The starting design is a 117-residue nanobody modelled against a largely helical surface of sporulation protein YpjB from Kroppenstedtia.

Starting nanobody: EVQLVESGGGLVQPGRSLTLSCAASGSISSLTVFGWYRQAPGKQRELVAAILGRNTFYADSVKGRFTISRDNAKNSIYLQMNSLRPEDTALYYCARHGYYFDGKDYWGQGTQVTVSS

Target: MRWMVGLWVVLFWLGGSGWSWAAGGESVESWSQQAERVDRLVREGKGEEAREELSKLARSFSEGDFSDVHLSVEGIGALSGTLVELDRELVRVMTHPQKLKEASERMRLAFDALAHPSQPLWQGYVSRMGNDIREMERGIKKDHPETVLSGAEELKAHFRQIEPALWVSRNPETAGAVQSYVYSLERQAGKKPVPWVPLQSALEQWEHMIRPSILGKGEGALAITDEGPDWRMPALTVSGVLLFALGYVGWRKYRSERHEVVTPGRR

Predicted starting complex, target first:
């Protein structure tokens, strides 16, 4: 401690110009490393040690310097929420090992996203979400509503693991649009009867609109621009897909009263 | 259980200031994030400001005009709103953030702020 303070003072006087980012970047990196240690302890079944390390992380985070960190209010809430959730799971009288690991993973992914915006670990879930989308598409093709519902539930489950990290990594409008998409798909998949045509239209937007929005072009809580693609474009696009799907259902219902129409999963 | 009670809303002219207060019951920890939310007629509820320990965070639409603060001795959270605009007209809610950043676990009843000439 005393030597580290002395080192910082010396470097400040000698170097000066290059360390303003280092103070902010070092805090964020330290939190990510602490979150990794907590997650490792949880996975090793060392709950008491995990809680001690979590308490250190929570203190460091709550007392940290955010002046050079571009983090939305939604991102702050997401990070804090992962700490509170994990602490709750660690102190339960009867722990559920899988729920504990999931809560720890959400926390680790969120703090990693803050520290490593260019290659965040949460992006590895995007391919799994894509697989869930394809499962739903197969279910529509085969007229298997149970497969469609199962795919939507898996999509929601994968999304929930990265949801805090997405709020950290993307502007609130983009993160909110992705959230609305996932929950809308899950609601539609649960309807009786399943609205095949609108659902298929919404699923087709995954590769062209939703997946690119999730992966961003450098957008996120840390890199919001005023002059680039308008935040309204992703929100308008997602809203337009939903409105188009609903309008298409009305038009298809009108035409199908006169003609047989083969929809995906029908017949 | 946490109870949150807002006060300080009212009708004000554009350009004026208003201070909202939120009295919280129960224990407060270093992990407790408090937020102010608002919901305008016909719109979804949005987060305005949050506080974590001594750190404060703001939505871009209010940055520089609004200040969130807390007084741990009084178990209270404040929102100082300066340079009020008609688009700030909304029902303002105090919230204690739970497991996820959605703000719906612990809410006050809200206090109306109307900015009109």
């Amino acid at each position: 401690m005393r030597w580290m303070v002395g080192l910082w003072v010396v470097l400040f006087w000698l170097g000066g110009s290059g360390w303003s980012w280092a103070a902010g970047g070092e805090s964020v990196e330290s939190w990510s490393q602490q979150a990794e240690r907590v997650d490792r302890l949880v996975r090793e079944g060392k709950g008491e040690e995990a809680r001690e390390e979590l308490s250190k992380l929570a203190r460091s985070f709550s007392e940290g310097d955010f002046s050079d960190v571009h983090l939305s209010v939604e991102g702050i809430g997401a990070l804090s929420g992962t700490l509170v959730e994990l602490d709750r799971e660690l102190v339960r009288v009867m722990t559920h090992p899988q729920k504990l690991k999931e809560a720890s993973e959400r926390m680790r992914l969120a703090f990693d996203a803050l520290a490593h915006p260019s290659q965040p670990l949460w992006q590895g879930y995007v391919s799994r979400m894509g697989n869930d989308i394809r499962e739903m598409e197969r279910g529509i093709k085969k007229d298997h509503p149970e497969t469609v519902l199962s795919g939507a539930e898996e999509l929601k489950a994968h999304f929930r693991q990265i949801e805090p990290a997405l709020w950290v990594s993307r502007n609130p409008e983009t993160a909110g649009a992705v959230q609305s998409y996932v929950y809308s798909l899950e609601r539609q998949a649960g309807k009786k009867p399943v609205p095949w045509v609108p659902l298929q239209s919404a699923l087709e937007q995954w590769e062209h609109m939703i997946r690119p929005s999730i992966l961003g072009k450098g957008e996120g809580a840390l890199a919001i621009t005023d002059e680039g693609p308008d935040w309204r474009m992703p929100a308008l696009t997602v809203s337009g897909v939903l409105l188009f799907a609903l309008g298409y259902v009305g038009w298809r219902k009108y035409r199908s009263e006169r003609h047989e129409v083969v929809t995906p999963g029908r017949r | 259980e946490v109870q949150l009670v807002e006060s300080g809303g009212g009708l004000v002219q554009p350009g004026r200031s208003l201070t909202l207060s939120c009295a919280a019951s129960g224990s407060i920890s270093s992990l407790t994030v408090f937020g102010w939310y608002r919901q305008a007629p016909g719109k979804q509820r949005e987060l305005v400001a949050a506080i974590l320990g001594r750190n404060t965070f703001y939505a871009d639409s209010v940055k520089g005009r609004f200040t969130i603060s807390r007084d741990n001795a009084k178990n209270s959270i404040y929102l100082q709103m300066n340079s009020l605009r008609p688009e700030d007209t909304a029902l303002y809610y105090c919230a204690r953030h739970g497991y996820y950043f959605d703000g719906k676990d612990y809410w006050g009843q809200g206090t109306q702020v109307t900015v009109s000439s």

All structures and binding outcomes here are computational predictions, not measurements. Residues are numbered sequentially along each chain, without an antibody scheme.

In CDR1, L31 rests against target A58, L83 and V84, and its backbone hydrogen-bonds to target S80. In CDR2, L52 meets target F61 and S62, while F57 lies against target F66, V73 and I76. Binder N55 also touches F66 and hydrogen-bonds to the target backbone at S62 and G64. Framework L47 reaches target V73, and Y99 in CDR3 covers target V84 and E85.

Each variant is built on and compared with the reference, the best design so far.

Q: What does F57L do in CDR2?

A: It is predicted to improve binding greatly and becomes the reference. The phenylalanine touched target F66, V73 and I76, whereas leucine only grazes V73. The pose shifts: binder L52 leaves target S62, but binder Y99 gains target S80, and binder Y100 gains target G81 and T82. The smaller side chain may help by letting CDR3 settle against that helix.

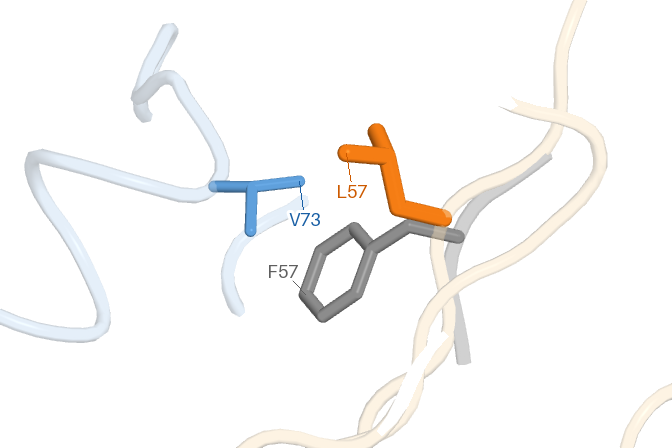
F57L near target V73, with the old binder laid onto the new pose, the old side chain gray, the new one orange and the target blue. Each close-up shows one of several predicted models, with close polar atoms joined by dashes; the text goes by what most predictions agree on, which may be fewer bonds.

Q: How does N55G fare in the same loop?

A: The calculation favors it, and it joins F57L in the reference. Asparagine's contacts with target S62, G64 and F66 give way to a main-chain hydrogen bond with S62. As the pose adjusts, binder L52 regains target S62, binder R54 forms a salt bridge with target E63, and binder T56 pairs its backbone with that of target F66. Glycine's flexibility may ease this pairing of backbones.

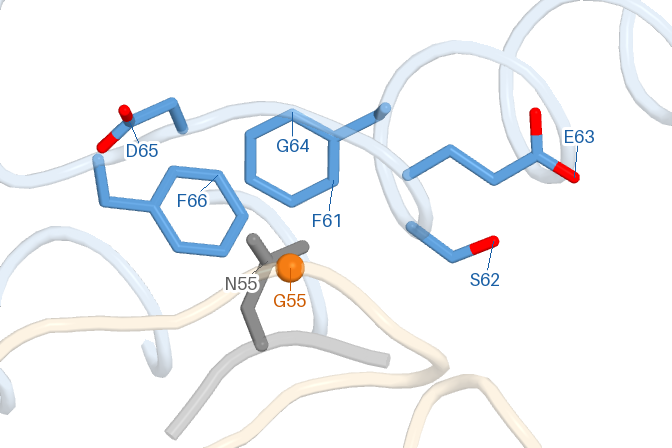
N55G beside target residues F61 through F66.

Q: What if G55V and L57I are made together?

A: The pair is computed to be neutral, so the reference stands. Valine trades glycine's hydrogen bond for contact with target S62, G64 and F66. Binder L57 by now touches target F66, S72, V73 and I76, and isoleucine keeps only V73 and I76. Gains and losses may cancel, but neither swap is seen alone.

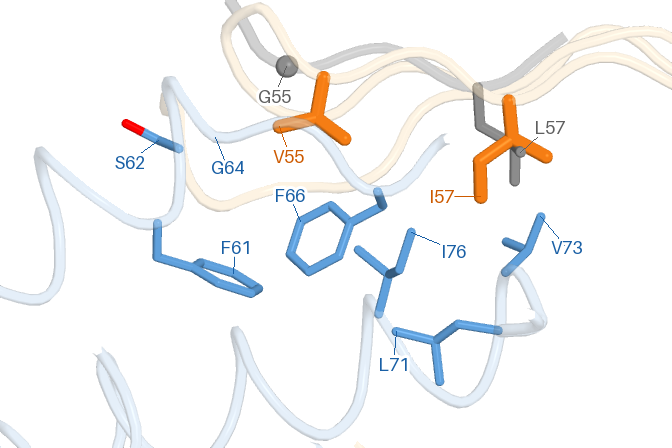
G55V and L57I with target S62, G64, F66, V73 and I76.

Q: And G55H?

A: It is strongly disfavored by the calculation and is dropped. Histidine lies along target G64, D65 and F66 and hydrogen-bonds to the G64 backbone, giving up the bond to S62. The pose moves, separating binder L31 from target A58, binder L52 from target S62, and binder R54 from target E63. Accommodating the ring seems to unsettle both CDR1 and CDR2.

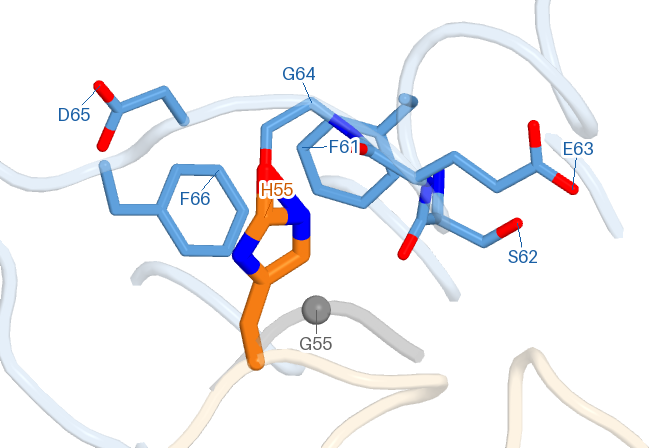
G55H with target S62, E63, G64, D65 and F66.

Q: What is the effect of K104P in CDR3?

A: It is predicted to impair binding, so lysine stays. Lysine sat against target R258 despite their like charges, and proline has no stable contact. In the shifted pose, binder F101 gains target E163 and P164, but the losses include the backbone bond between binder T56 and target F66. Proline may constrain CDR3 in a way that outweighs any relief from repulsion.

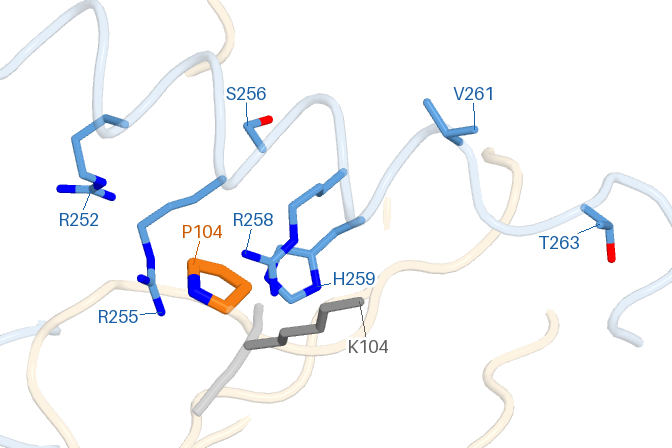
K104P with target R255, S256, R258 and H259.

Q: How does the design respond to G53L in CDR2?

A: This swap is computed to be highly unfavorable and is discarded. Glycine only brushed target S62, and the leucine variant cannot be placed reliably, so there are no new contacts to interpret. A plausible reading is that leucine is too bulky for the space.

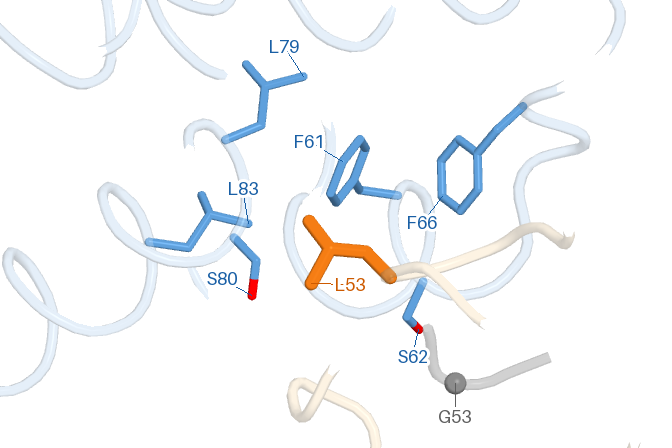
G53L laid onto the earlier design's pose, among target F61, S62, F66, L79, S80 and L83.

Q: What happens with G55M?

A: Predicted binding is about the same, and glycine is retained. Methionine exchanges the backbone bond with target S62 for nonpolar contact with target F66 and I76. Binder L52 loses S62 and F66, and the salt bridge from binder R54 breaks. The flexible side chain may make up for those losses.

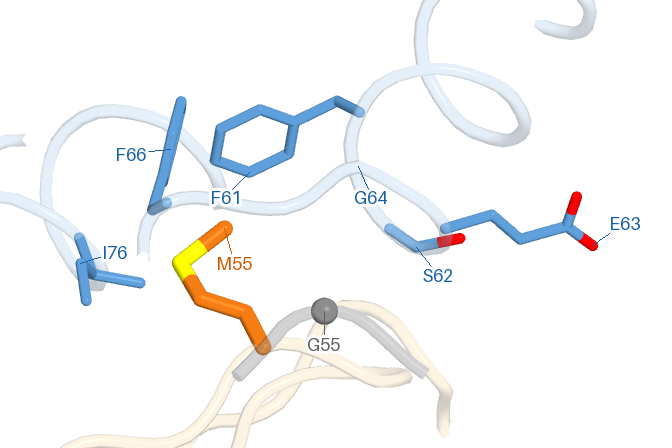
G55M with target S62, E63, F66 and I76.

Q: How does G55L compare with the reference?

A: The calculation disfavors it, and it is set aside. Like methionine, leucine gives up the bond to target S62, reaches target F66 and I76, and costs binder L52 and R54 the same contacts. Here, however, the pose shifts. Leucine's branched end may be harder to fit, though the contacts alone do not explain the difference.

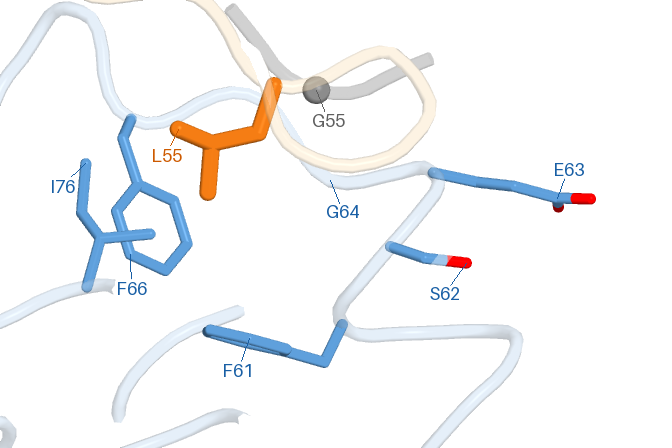
G55L with target S62, E63, F66 and I76.

Q: What about G55S?

A: It makes little computed difference and is not adopted. Serine preserves the main-chain bond with target S62, adds hydrogen bonds to the target backbone at F61, S62 and G64, and touches F66. These gains may be offset elsewhere, as binder L52 leaves S62 and binder T56 loses its bond to F66.

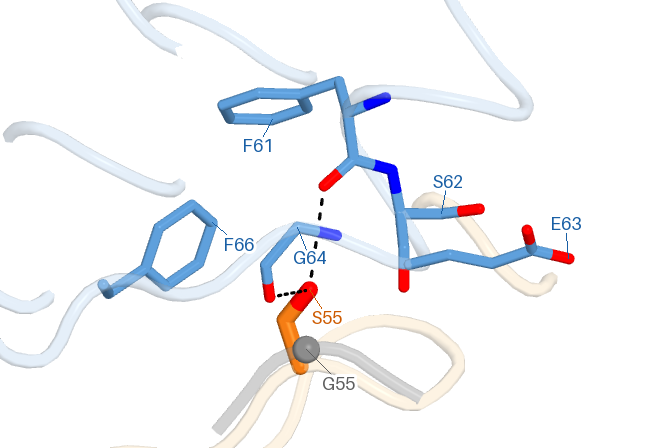
G55S with target F61, S62, G64 and F66.

Q: What does Y100M do in CDR3?

A: The calculation is indifferent to it, leaving the reference as it is. Methionine keeps tyrosine's contacts with target A78, E163 and P164 and adds W167, while binder F101 also reaches P164. An aromatic ring appears dispensable at binder position 100.

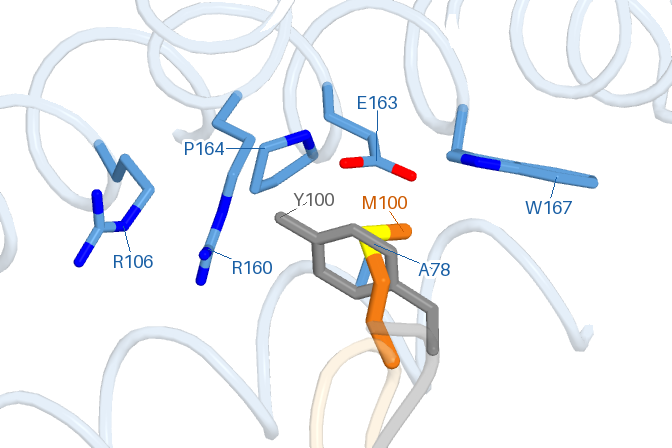
Y100M with target A78, E163, P164 and W167.

Q: And Y100V, with a shorter side chain?

A: This is also computed to be neutral, and tyrosine remains. Valine leaves target A78, E163 and P164 for target E74 and W167, and binder F101 picks up P164. This surface seems to offer CDR3 several comparable resting places.

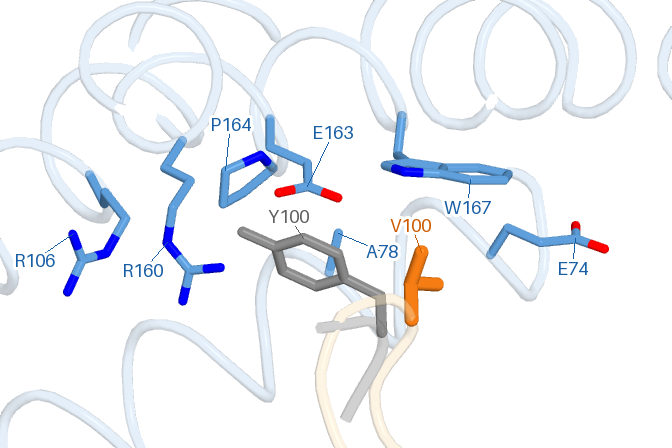
Y100V with target E74, A78, P164 and W167.

Q: What comes of pairing V33I in CDR1 with Y100R?

A: Predicted binding holds level, and neither swap is carried forward. Isoleucine touches target I76 as valine did, while arginine exchanges tyrosine's partners for target E74 and W167. The pose shifts, with binder F101 taking over target A78 and E163, binder L31 losing target A58, and binder L31 and L52 both losing target S80. Arginine forms no salt bridge despite the nearby glutamates.

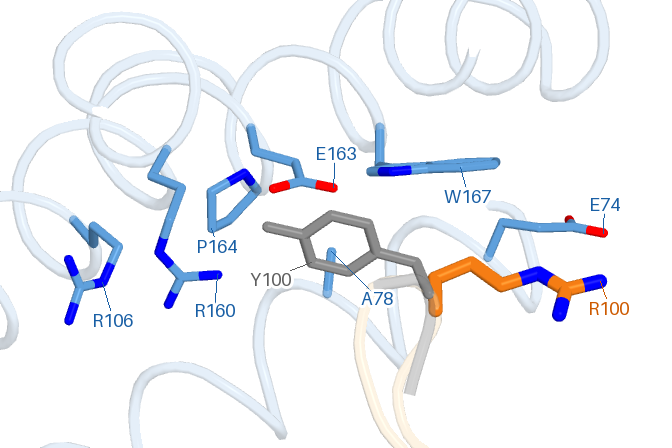
Y100R with target E74, A78, E163 and W167.

Q: How does A50L fare in CDR2?

A: It is neither favored nor disfavored by the calculation, so alanine stays. Alanine scarcely reached target V73, whereas leucine contacts both V73 and I76. However, binder V33 and L52 lose I76, and binder L31 loses its hydrogen bond to target S80. The added bulk seems mainly to displace its neighbors.

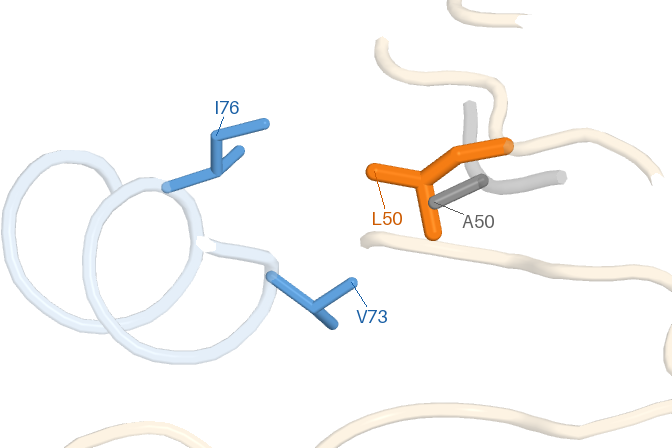
A50L with target V73 and I76.

Q: What is the effect of R54K in CDR2?

A: No appreciable change is predicted, and the reference keeps arginine. Lysine retains the backbone bond with target S62 and still lies against target E63, but without the salt bridge. That charge pair therefore seems to contribute little.

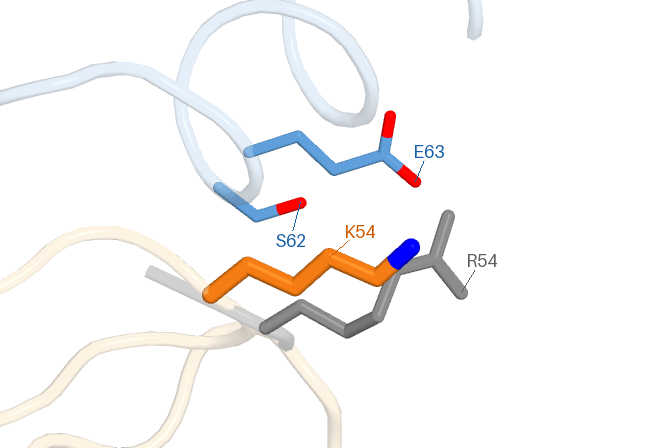
R54K with target S62 and E63.

Q: What happens with F101L in CDR3?

A: The variant is computed to be on a par with the reference and does not replace it. The pose shifts, and leucine meets target R160 where phenylalanine met target G81 and E85. The ring's particular contacts appear replaceable.

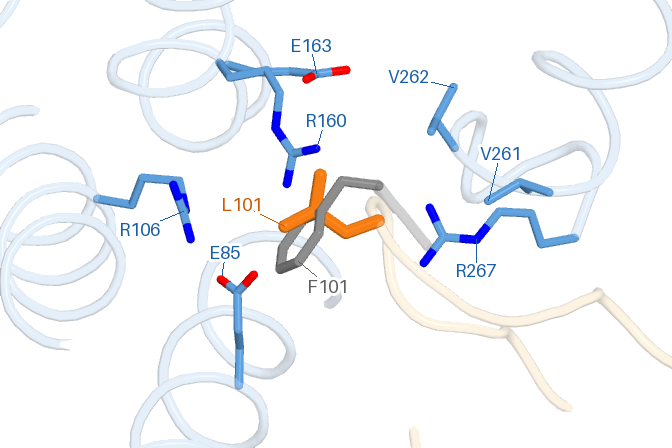
F101L with target E85, R106, R160 and E163.

Q: How does Y99D, in the same loop, turn out?

A: It leaves predicted binding essentially unchanged and is not kept. Tyrosine touched target G81 and V84, and aspartate holds only G81, while binder L31 adds contact with target S80. Covering V84 from this position seems optional.

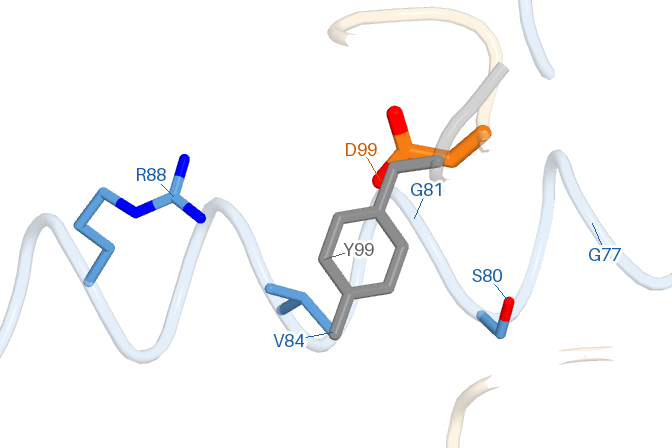
Y99D with target S80, G81, V84 and R88.

Q: What do S30Y in CDR1 and G53A in CDR2 do together?

A: They are predicted to improve binding, and both enter the reference. The old residues each just skimmed target S62. Tyrosine now lies against target A58 and S62, and alanine sits against S62, although binder L52 loses target I76 and S80. Fuller coverage of this helix may explain the gain, with alanine fitting where leucine apparently cannot, but neither swap can be credited separately.

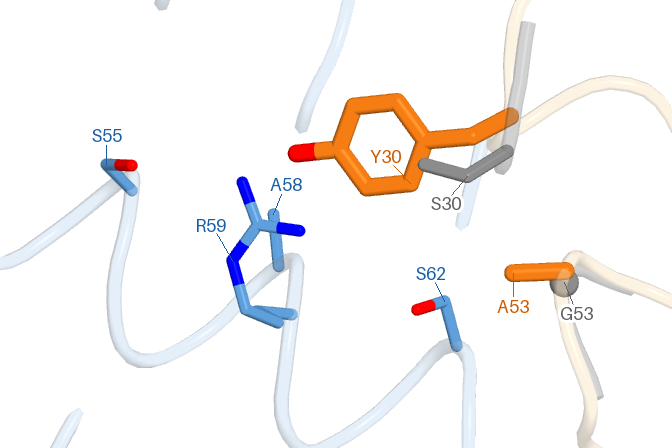
S30Y and G53A with target S55, A58, R59 and S62.

The best design overall carries S30Y, G53A, N55G and F57L. The calculation strongly favors it over the start, and its interface is confidently predicted.

Final nanobody: EVQLVESGGGLVQPGRSLTLSCAASGSISYLTVFGWYRQAPGKQRELVAAILARGTLYADSVKGRFTISRDNAKNSIYLQMNSLRPEDTALYYCARHGYYFDGKDYWGQGTQVTVSS

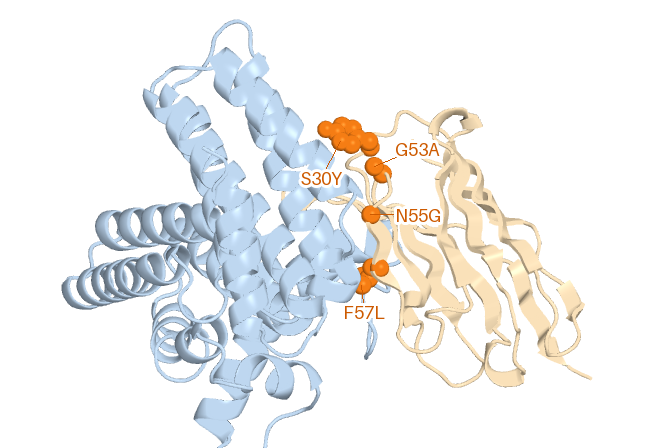
The final complex, with the target pale blue, the binder pale orange and the side chains that differ from the start as orange spheres.

Against this target, the predictions favor a CDR2 that runs closely along target S62 to S67, hydrogen-bonding through the backbone of binder R54, G55, T56 and Y58. Nonpolar side chains surround it: binder L31 on target A58, L83 and V84, binder L52 on target F61 and F66, and binder V33, L47 and L57 over the patch formed by target F66, V73 and I76. Leucine is much preferred to phenylalanine at binder position 57, and tyrosine at 30 with alanine at 53 is favored as a pair. At 55, glycine is matched by serine, methionine and, alongside L57I, valine, so size alone does not decide the fit.

CDR3 covers the target helix around G81 and reaches E163 and P164, but its positions 99 to 101 each accept non-aromatic side chains at little predicted cost. Extra bulk at binder position 50 and the salt bridge from 54 bring no clear computed benefit. The predictions argue against asparagine or leucine at 55 and proline at 104, and most strongly against histidine at 55, leucine at 53 and phenylalanine at 57.